Side-chain swaps in a nanobody against a transcriptional regulator

The nanobody covered a surface of its target, a transcriptional regulator, formed mainly by the first helix, the loop after it and the start of the next helix. Hydrophobic side chains lay there among acidic residues, next to a polar stretch of glutamines and serines.

Target sequence: MEKQEIKDLLEIIDQQVSSSILGGMHEKYDELEQLGYIEIHKGAVQHSASLTAAGLAHLEELRHHSV

Starting nanobody (VHH): QVQLVESGGGLVQAGGSLRLSCAASGRTSRILLVGWFRQAPGKEREIVGAILWATGASYYADSVRGRVTISRDYAQNTVYLQMNSLKPEDTAVYYCAAIVLRRERPSSGEIKFDYWGQGTQVTVSS

Co-folded model of the target and the binder:
């Protein structure tokens, strides 16, 4: 996954703190979880996601390099 | 601050194709993602797919995978939904919606689209 895609997905998760179910995005969210950037919270109907400390730190790093 | 207008809906026969457009105006530089949704009569609104604005990376619901393509024209601030092999079950009002970069978190914590178009009707005859 490219840096710009990671940044945009982490921005969305950070500002909305919600489920990954956007038309098959689950594969990309699984990749972010494997990288340690997000935690997936399984719900009965929908899953949700939140940034880990490592995910937030990585997002801040990406924000600084995106000037 | 972002306005979205769908176009391209209409009547099409089963097996046919249709391209919908979503023209964005206003503060479009803040758009992170554009999604396409549909709502059939008597049913809940459902996602069709989405596209990340900066990269063009696109994502699709399983129900339409392989039959639709989402693309964008960055210069014209327009997102397209190309639908092929249309079925009567695809009959719905189609909406585009945008997630924009904010300075503040939404209070609910659910994924919320910030701006919505008015919708365009697609009718697939058998």

Every structure here was predicted, and every outcome came from comparing computed interfaces, with nothing measured. Numbering is sequential along each chain and follows no antibody scheme.

At the start, the binder's CDR1 rested on target Ile12, CDR2 faced the stretch from Gln4 to Leu9 and reached across to Met25 and Lys28, and CDR3 followed the target from Ile12 to Leu22. Each round made one swap in the reference, meaning the best design up to that point.

Round 1. The binder was changed by p.Lys112Gln in CDR3, and what followed was better predicted binding. Lys112 had made a hydrogen bond involving backbone with target Gln16. Gln112 kept it and also settled against target Ser20, although binder Ile111 lost touch with target Ser18. A shorter, neutral side chain may have suited this uncharged, polar loop better. The swap was carried forward.

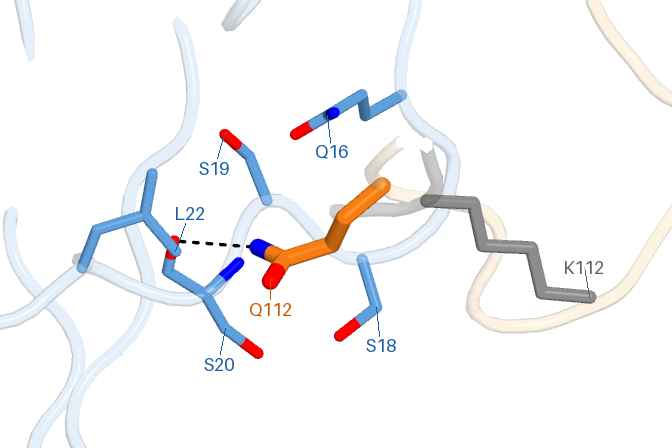
The p.Lys112Gln site, with the old side chain in gray, the new one in orange and target residues, including Gln16, Ser18 and Ser20, in blue. The close-ups each come from a single predicted structure, whose polar contacts are dashed; the discussion ignores those that don't recur across predictions.

Round 2. The p.Leu52Phe variant looked like a worse binder than the reference in the prediction. Leu52, in CDR2, had lain against target Glu5, Asp8 and Leu9. The ring gave up Glu5 and reached Ile12 and Met25, and the whole pose shifted. Some new packing appeared elsewhere, but binder Gln112 lost its hydrogen bond to target Gln16. The extra bulk probably pushed the binder out of position, and leucine stayed.

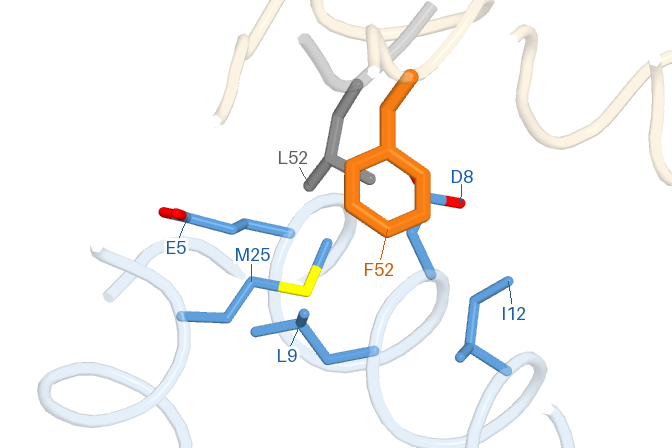
The p.Leu52Phe site with target Glu5, Asp8, Leu9, Ile12 and Met25.

Round 3. The predicted effect of p.Tyr59Pro was to reduce target engagement. In CDR2, Tyr59 had hydrogen-bonded to target Glu5 while resting on Gly24, Met25 and Lys28. Proline, with neither the reach nor the hydroxyl, kept only Gly24 and Met25, and binder Leu52 came away from target Asp8. Losing the bridge between the two helices was a likely cause. The swap was dropped.

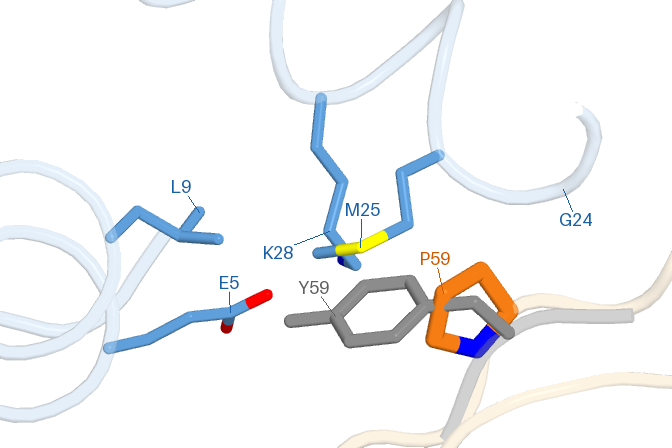
A view of p.Tyr59Pro beside target Glu5, Gly24, Met25 and Lys28.

Round 4. Benchmarked against the reference, the p.Leu32Gln variant ranked far lower for predicted binding. Leu32, in CDR1, had made a hydrophobic contact with target Ile12. The variant could not be placed on the target with confidence, so there were no new contacts to read. A polar amide was plausibly a poor partner for isoleucine, and Leu32 was retained.

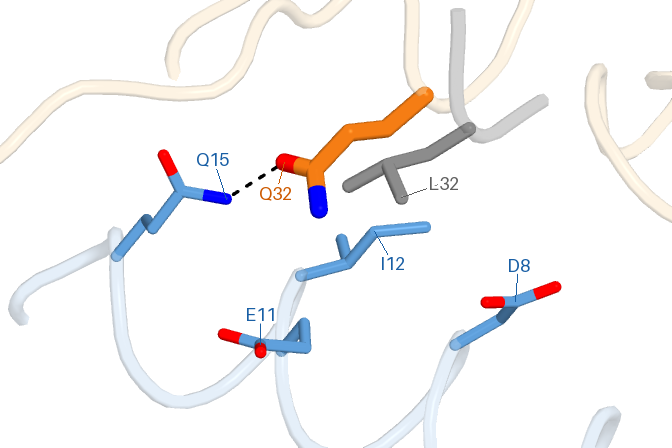
The p.Leu32Gln site with target Asp8, Glu11, Ile12 and Gln15.

Round 5. The binder received p.Leu33Thr, also in CDR1, and a large drop in predicted binding followed. Leu33 had touched both Ile12 and Met25 of the target. With threonine, no reliable arrangement of the complex emerged. Being shorter, branched near the backbone and partly polar, it may have been unable to cover that hydrophobic patch. The reference was unchanged.

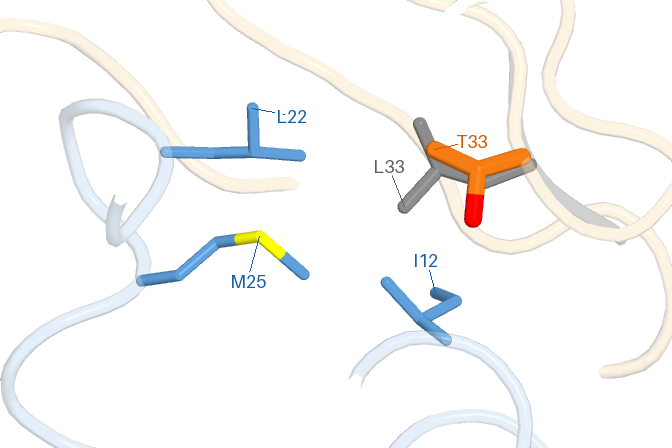
A close-up of p.Leu33Thr near target Ile12, Leu22 and Met25.

Round 6. As modelled, the p.Leu33Gln variant looked like a weaker binder than the reference. Gln33 still reached target Ile12 but lost leucine's contact with Met25. The penalty was smaller than with threonine, perhaps because the longer side chain preserved some packing despite its polar tip. Leucine was kept.

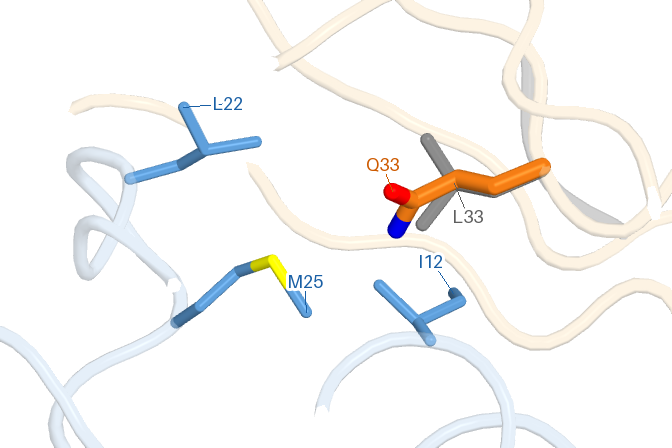
The p.Leu33Gln site alongside target Ile12, Leu22 and Met25.

Round 7. With p.Ala57Asn in CDR2, computed target engagement was comparable to that of the reference. Alanine and asparagine both leaned on target Glu5, and the amide found no hydrogen bond to the target. The position apparently had room for the larger residue but gained nothing from it, so Ala57 remained.

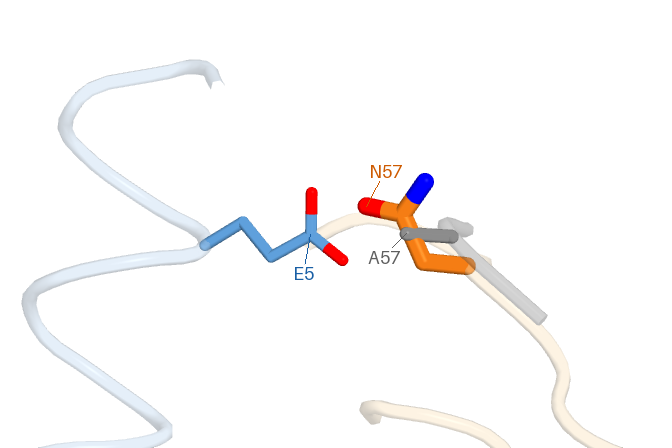
A view of p.Ala57Asn next to target Glu5.

Round 8. Set against the reference, the p.Pro106Tyr variant ranked higher for predicted binding. Pro106, in CDR3, had only grazed target Gln15 and Val17. Tyr106 formed main-chain hydrogen bonds with both, lay against Gln15 and Gln16, and hydrogen-bonded to Gln16. Nearby, binder Arg105 met target Val17, and binder Gly109 and Ile111 gained hydrogen bonds to target Ser20, while binder Leu33 left target Met25. Proline lacks a backbone NH and restricts the chain, so replacing it probably helped CDR3 pair with the target loop. This design became the reference.

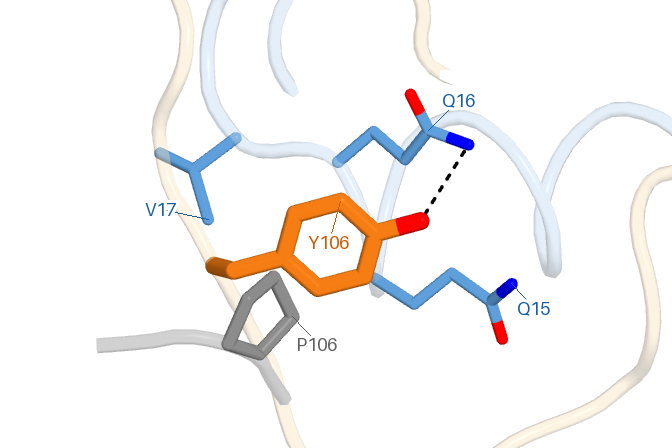
The p.Pro106Tyr site with target Gln15, Gln16 and Val17.

Round 9. The binder was changed by p.Gly109Tyr in CDR3, and predicted binding was impaired. The main-chain hydrogen bond with target Ser20 survived, but the ring added no contact. Binder Tyr106 lost its hydrogen bond to target Gln16, and binder Leu32 its contact with target Glu11. Glycine's flexibility may have helped the loop sit properly, and it was retained.

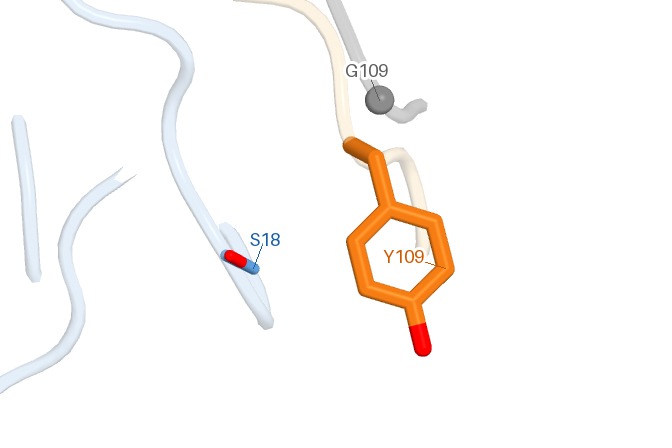
A close-up of p.Gly109Tyr near target Ser18.

Round 10. The p.Tyr106Arg variant looked like a poorer binder than the reference when modelled. Arginine kept the backbone pairing with target Gln15 and still touched Gln16, but the hydrogen bonds to Val17 and Gln16 were gone. Binder Arg105 also left target Val17, and binder Gly109 let go of target Ser20. Since arginine has a backbone NH too, the tyrosine side chain itself seemed to matter. It stayed.

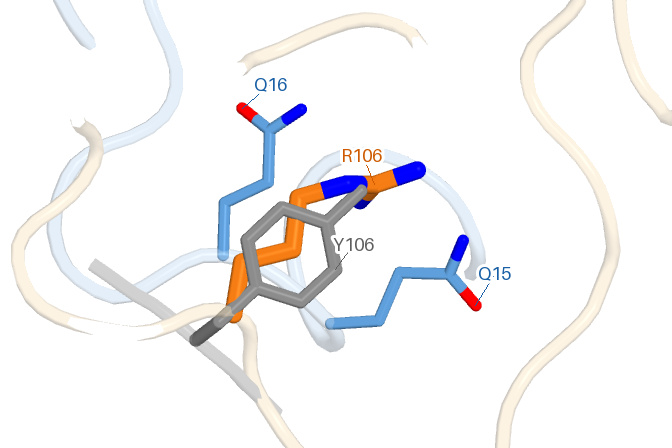
The p.Tyr106Arg site with target Gln15 and Gln16.

Round 11. The computed effect of p.Tyr106Glu was weaker target engagement than in the reference. Where tyrosine had held target Gln15 through Val17, glutamate made no lasting contact, and binder Gly109 and Ile111 lost their hydrogen bonds to target Ser20. Both charges had now fared worse here, suggesting that the neutral aromatic residue helped organize the loop. The swap was discarded.

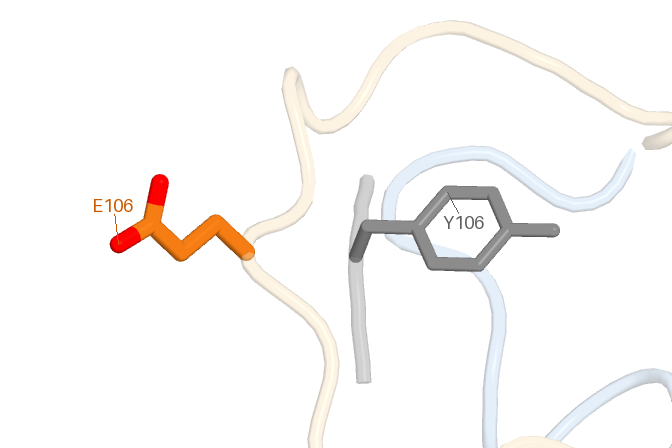
The p.Tyr106Glu site, with the old binder laid onto the new pose and no target residue close enough to draw.

Round 12. Compared with the reference, the p.Leu33Phe variant ranked far lower for expected binding. Leucine had by now touched only target Ile12, whereas the ring reached Leu22 and Met25 as well. Meanwhile, binder Tyr106 lost its hydrogen bonds with target Gln16 and Val17, and binder Ile111 its bond to target Ser20. The wider hydrophobic contact apparently came at the expense of the CDR3 fit, and Leu33 was kept.

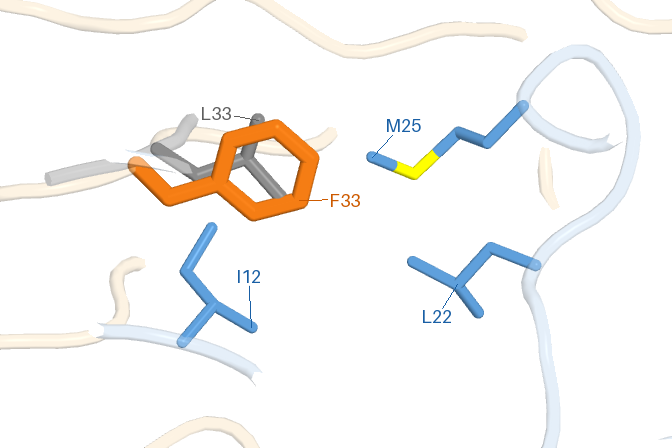
A view of p.Leu33Phe among target Ile12, Leu22 and Met25.

Round 13. The binder was given p.Leu32Gln again, now with Tyr106 present, and predicted binding fell steeply. Leu32 had been lying across target Asp8, Glu11 and Ile12, and glutamine traded all of that for a hydrogen bond to Gln15. CDR3 rearranged too: binder Ile111 gained packing along the target loop, but the Tyr106 hydrogen bond to target Gln16 was among the losses. The new polar bond seemed a poor substitute for covering the helix, so the swap was dropped.

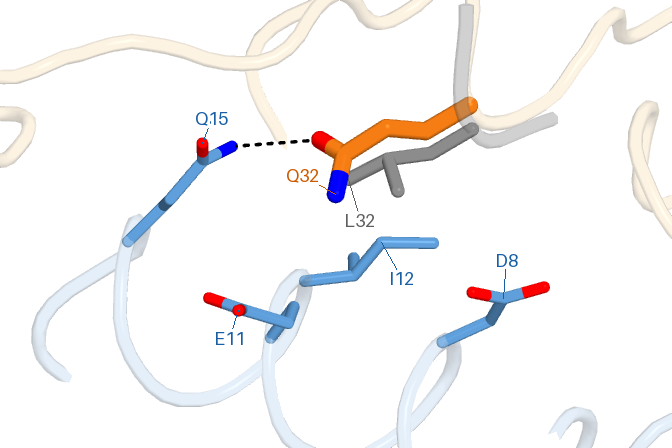
The p.Leu32Gln site in the Tyr106 binder, with target Asp8, Glu11, Ile12 and Gln15.

Round 14. In the prediction, the p.Ala54Ser variant looked like a much worse binder than the reference. Ala54, in CDR2, had sat against target Gln4, and serine hydrogen-bonded to Asp8 instead. Farther off, binder Leu101 left target Glu11 and binder Gly109 lost its bond with target Ser20. The hydroxyl may have been costly to bury, but the contacts did not fully explain so large a drop. Alanine stayed.

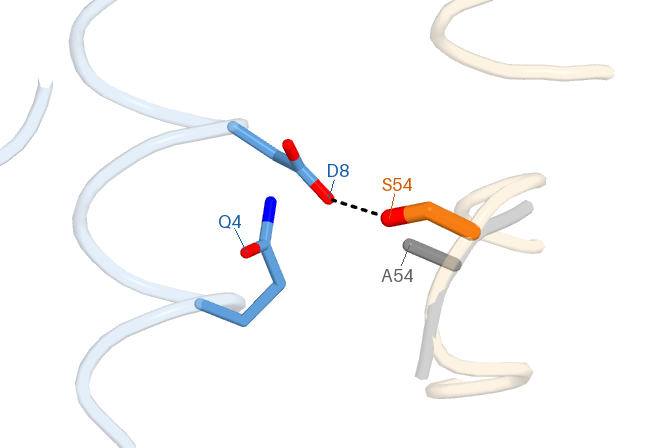
A close-up of p.Ala54Ser with target Gln4 and Asp8.

Round 15. The effect of p.Leu52Tyr on modelled target engagement was a severe reduction. Leucine had fitted against target Glu5, Asp8 and Leu9, while the tyrosine variant gave no trustworthy placement. Crowding would agree with the earlier phenylalanine result, though there were no contacts to confirm it. The reference stood.

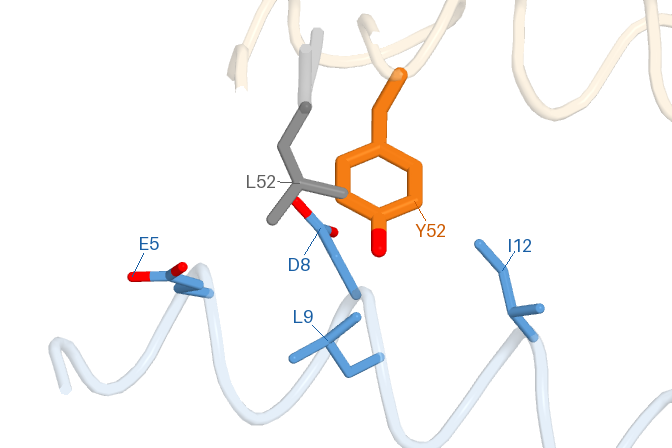
The p.Leu52Tyr site with target Glu5, Asp8, Leu9 and Ile12.

Round 16. Benchmarked against the reference, the p.Tyr59Arg variant ranked far lower for computed binding. Arginine lay along target Gly24, Met25 and Lys28, but it lost tyrosine's hydrogen bond to Glu5 and brought its positive charge close to that of Lys28. Binder Leu52 also slipped off target Asp8, as it had with Pro59. Repulsion probably compounded the lost bond, and Tyr59 was retained.

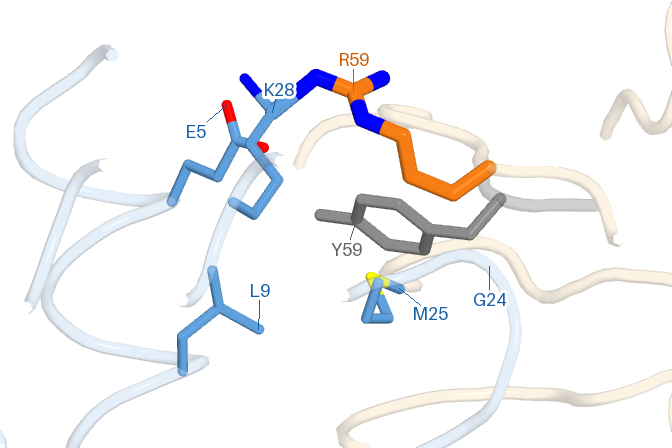
A view of p.Tyr59Arg near target Glu5, Gly24, Met25 and Lys28.

Round 17. The binder was changed by p.Leu52Phe, this time with Tyr106 in place, and a large loss of predicted binding followed. As before, the ring left target Glu5, kept Asp8 and Leu9, and added Ile12 and Met25. Binder Ala57 also lost target Glu5, and binder Gly109 its pairing with target Ser20. The site again appeared to suit leucine's size better than an aromatic ring's, and the swap was not kept.

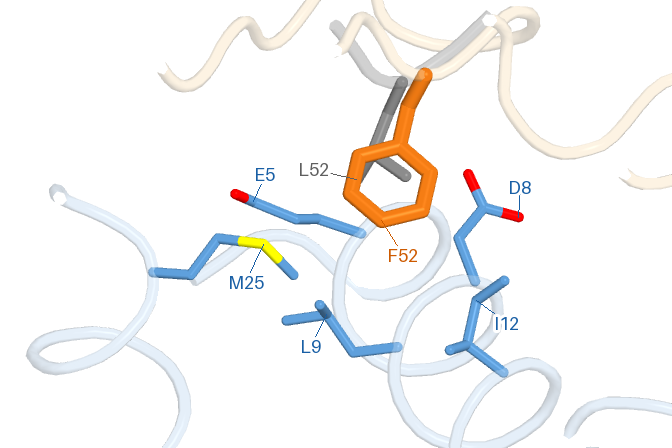
The p.Leu52Phe site in the Tyr106 binder, with target Glu5, Asp8, Leu9, Ile12 and Met25.

Round 18. The p.Thr55Ala variant looked like a better binder than the reference in the prediction. Thr55, in CDR2, had touched only target Gln4. Alanine kept that contact, added Glu5 and made a backbone hydrogen bond to Asp8, although binder Ile99 and Leu101 came away from target Ile12 and Glu11, respectively. Trimming the branched side chain may have let the loop move closer to the helix. The swap was carried forward.

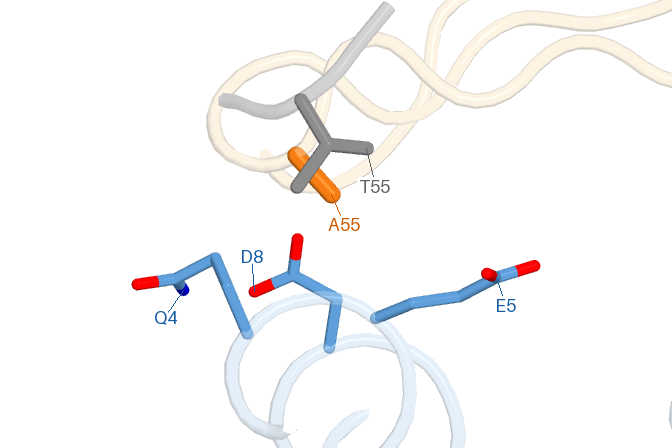
A close-up of p.Thr55Ala with target Gln4, Glu5 and Asp8.

The best design overall combined p.Lys112Gln, p.Pro106Tyr and p.Thr55Ala. It ranked far above the starting nanobody for predicted binding, and its interface was modelled with confidence.

Final sequence: QVQLVESGGGLVQAGGSLRLSCAASGRTSRILLVGWFRQAPGKEREIVGAILWAAGASYYADSVRGRVTISRDYAQNTVYLQMNSLKPEDTAVYYCAAIVLRRERYSSGEIQFDYWGQGTQVTVSS

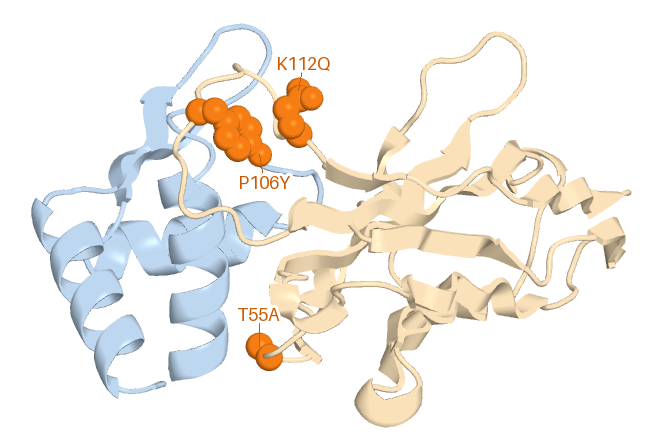
The whole final complex, with the target in pale blue, the binder in pale orange and the side chains that differ from the start as orange spheres.

Along the target's first helix, the predictions favored nonpolar binder residues of closely matched size. Leucines at 32 and 33 covered target Ile12, and leucine at 52 fitted against target Glu5, Asp8 and Leu9. Alanine was preferred at binder positions 54 and 55, next to target Gln4, while 57 tolerated asparagine without benefit. At 59 the preference was for tyrosine, which could hydrogen-bond to target Glu5 and lie beside Lys28 without repelling it.

Along the target's Gln15 to Ser20 stretch, the predictions favored a CDR3 held by backbone hydrogen bonds, with tyrosine at 106, glycine at 109 and glutamine at 112. Binder Arg105 formed a salt bridge with target Asp14, and binder Ile47, Ile111 and Phe113 covered target Leu22, though no swap tested those positions.

On the binder, the predictions argued against polar replacements at 32, 33 and 54, aromatic bulk at 33, 52 and 109, proline or arginine at 59, and proline or a charged residue at 106. Extra local contact tended not to pay when it came with the loss of hydrogen bonds between CDR3 and the target loop.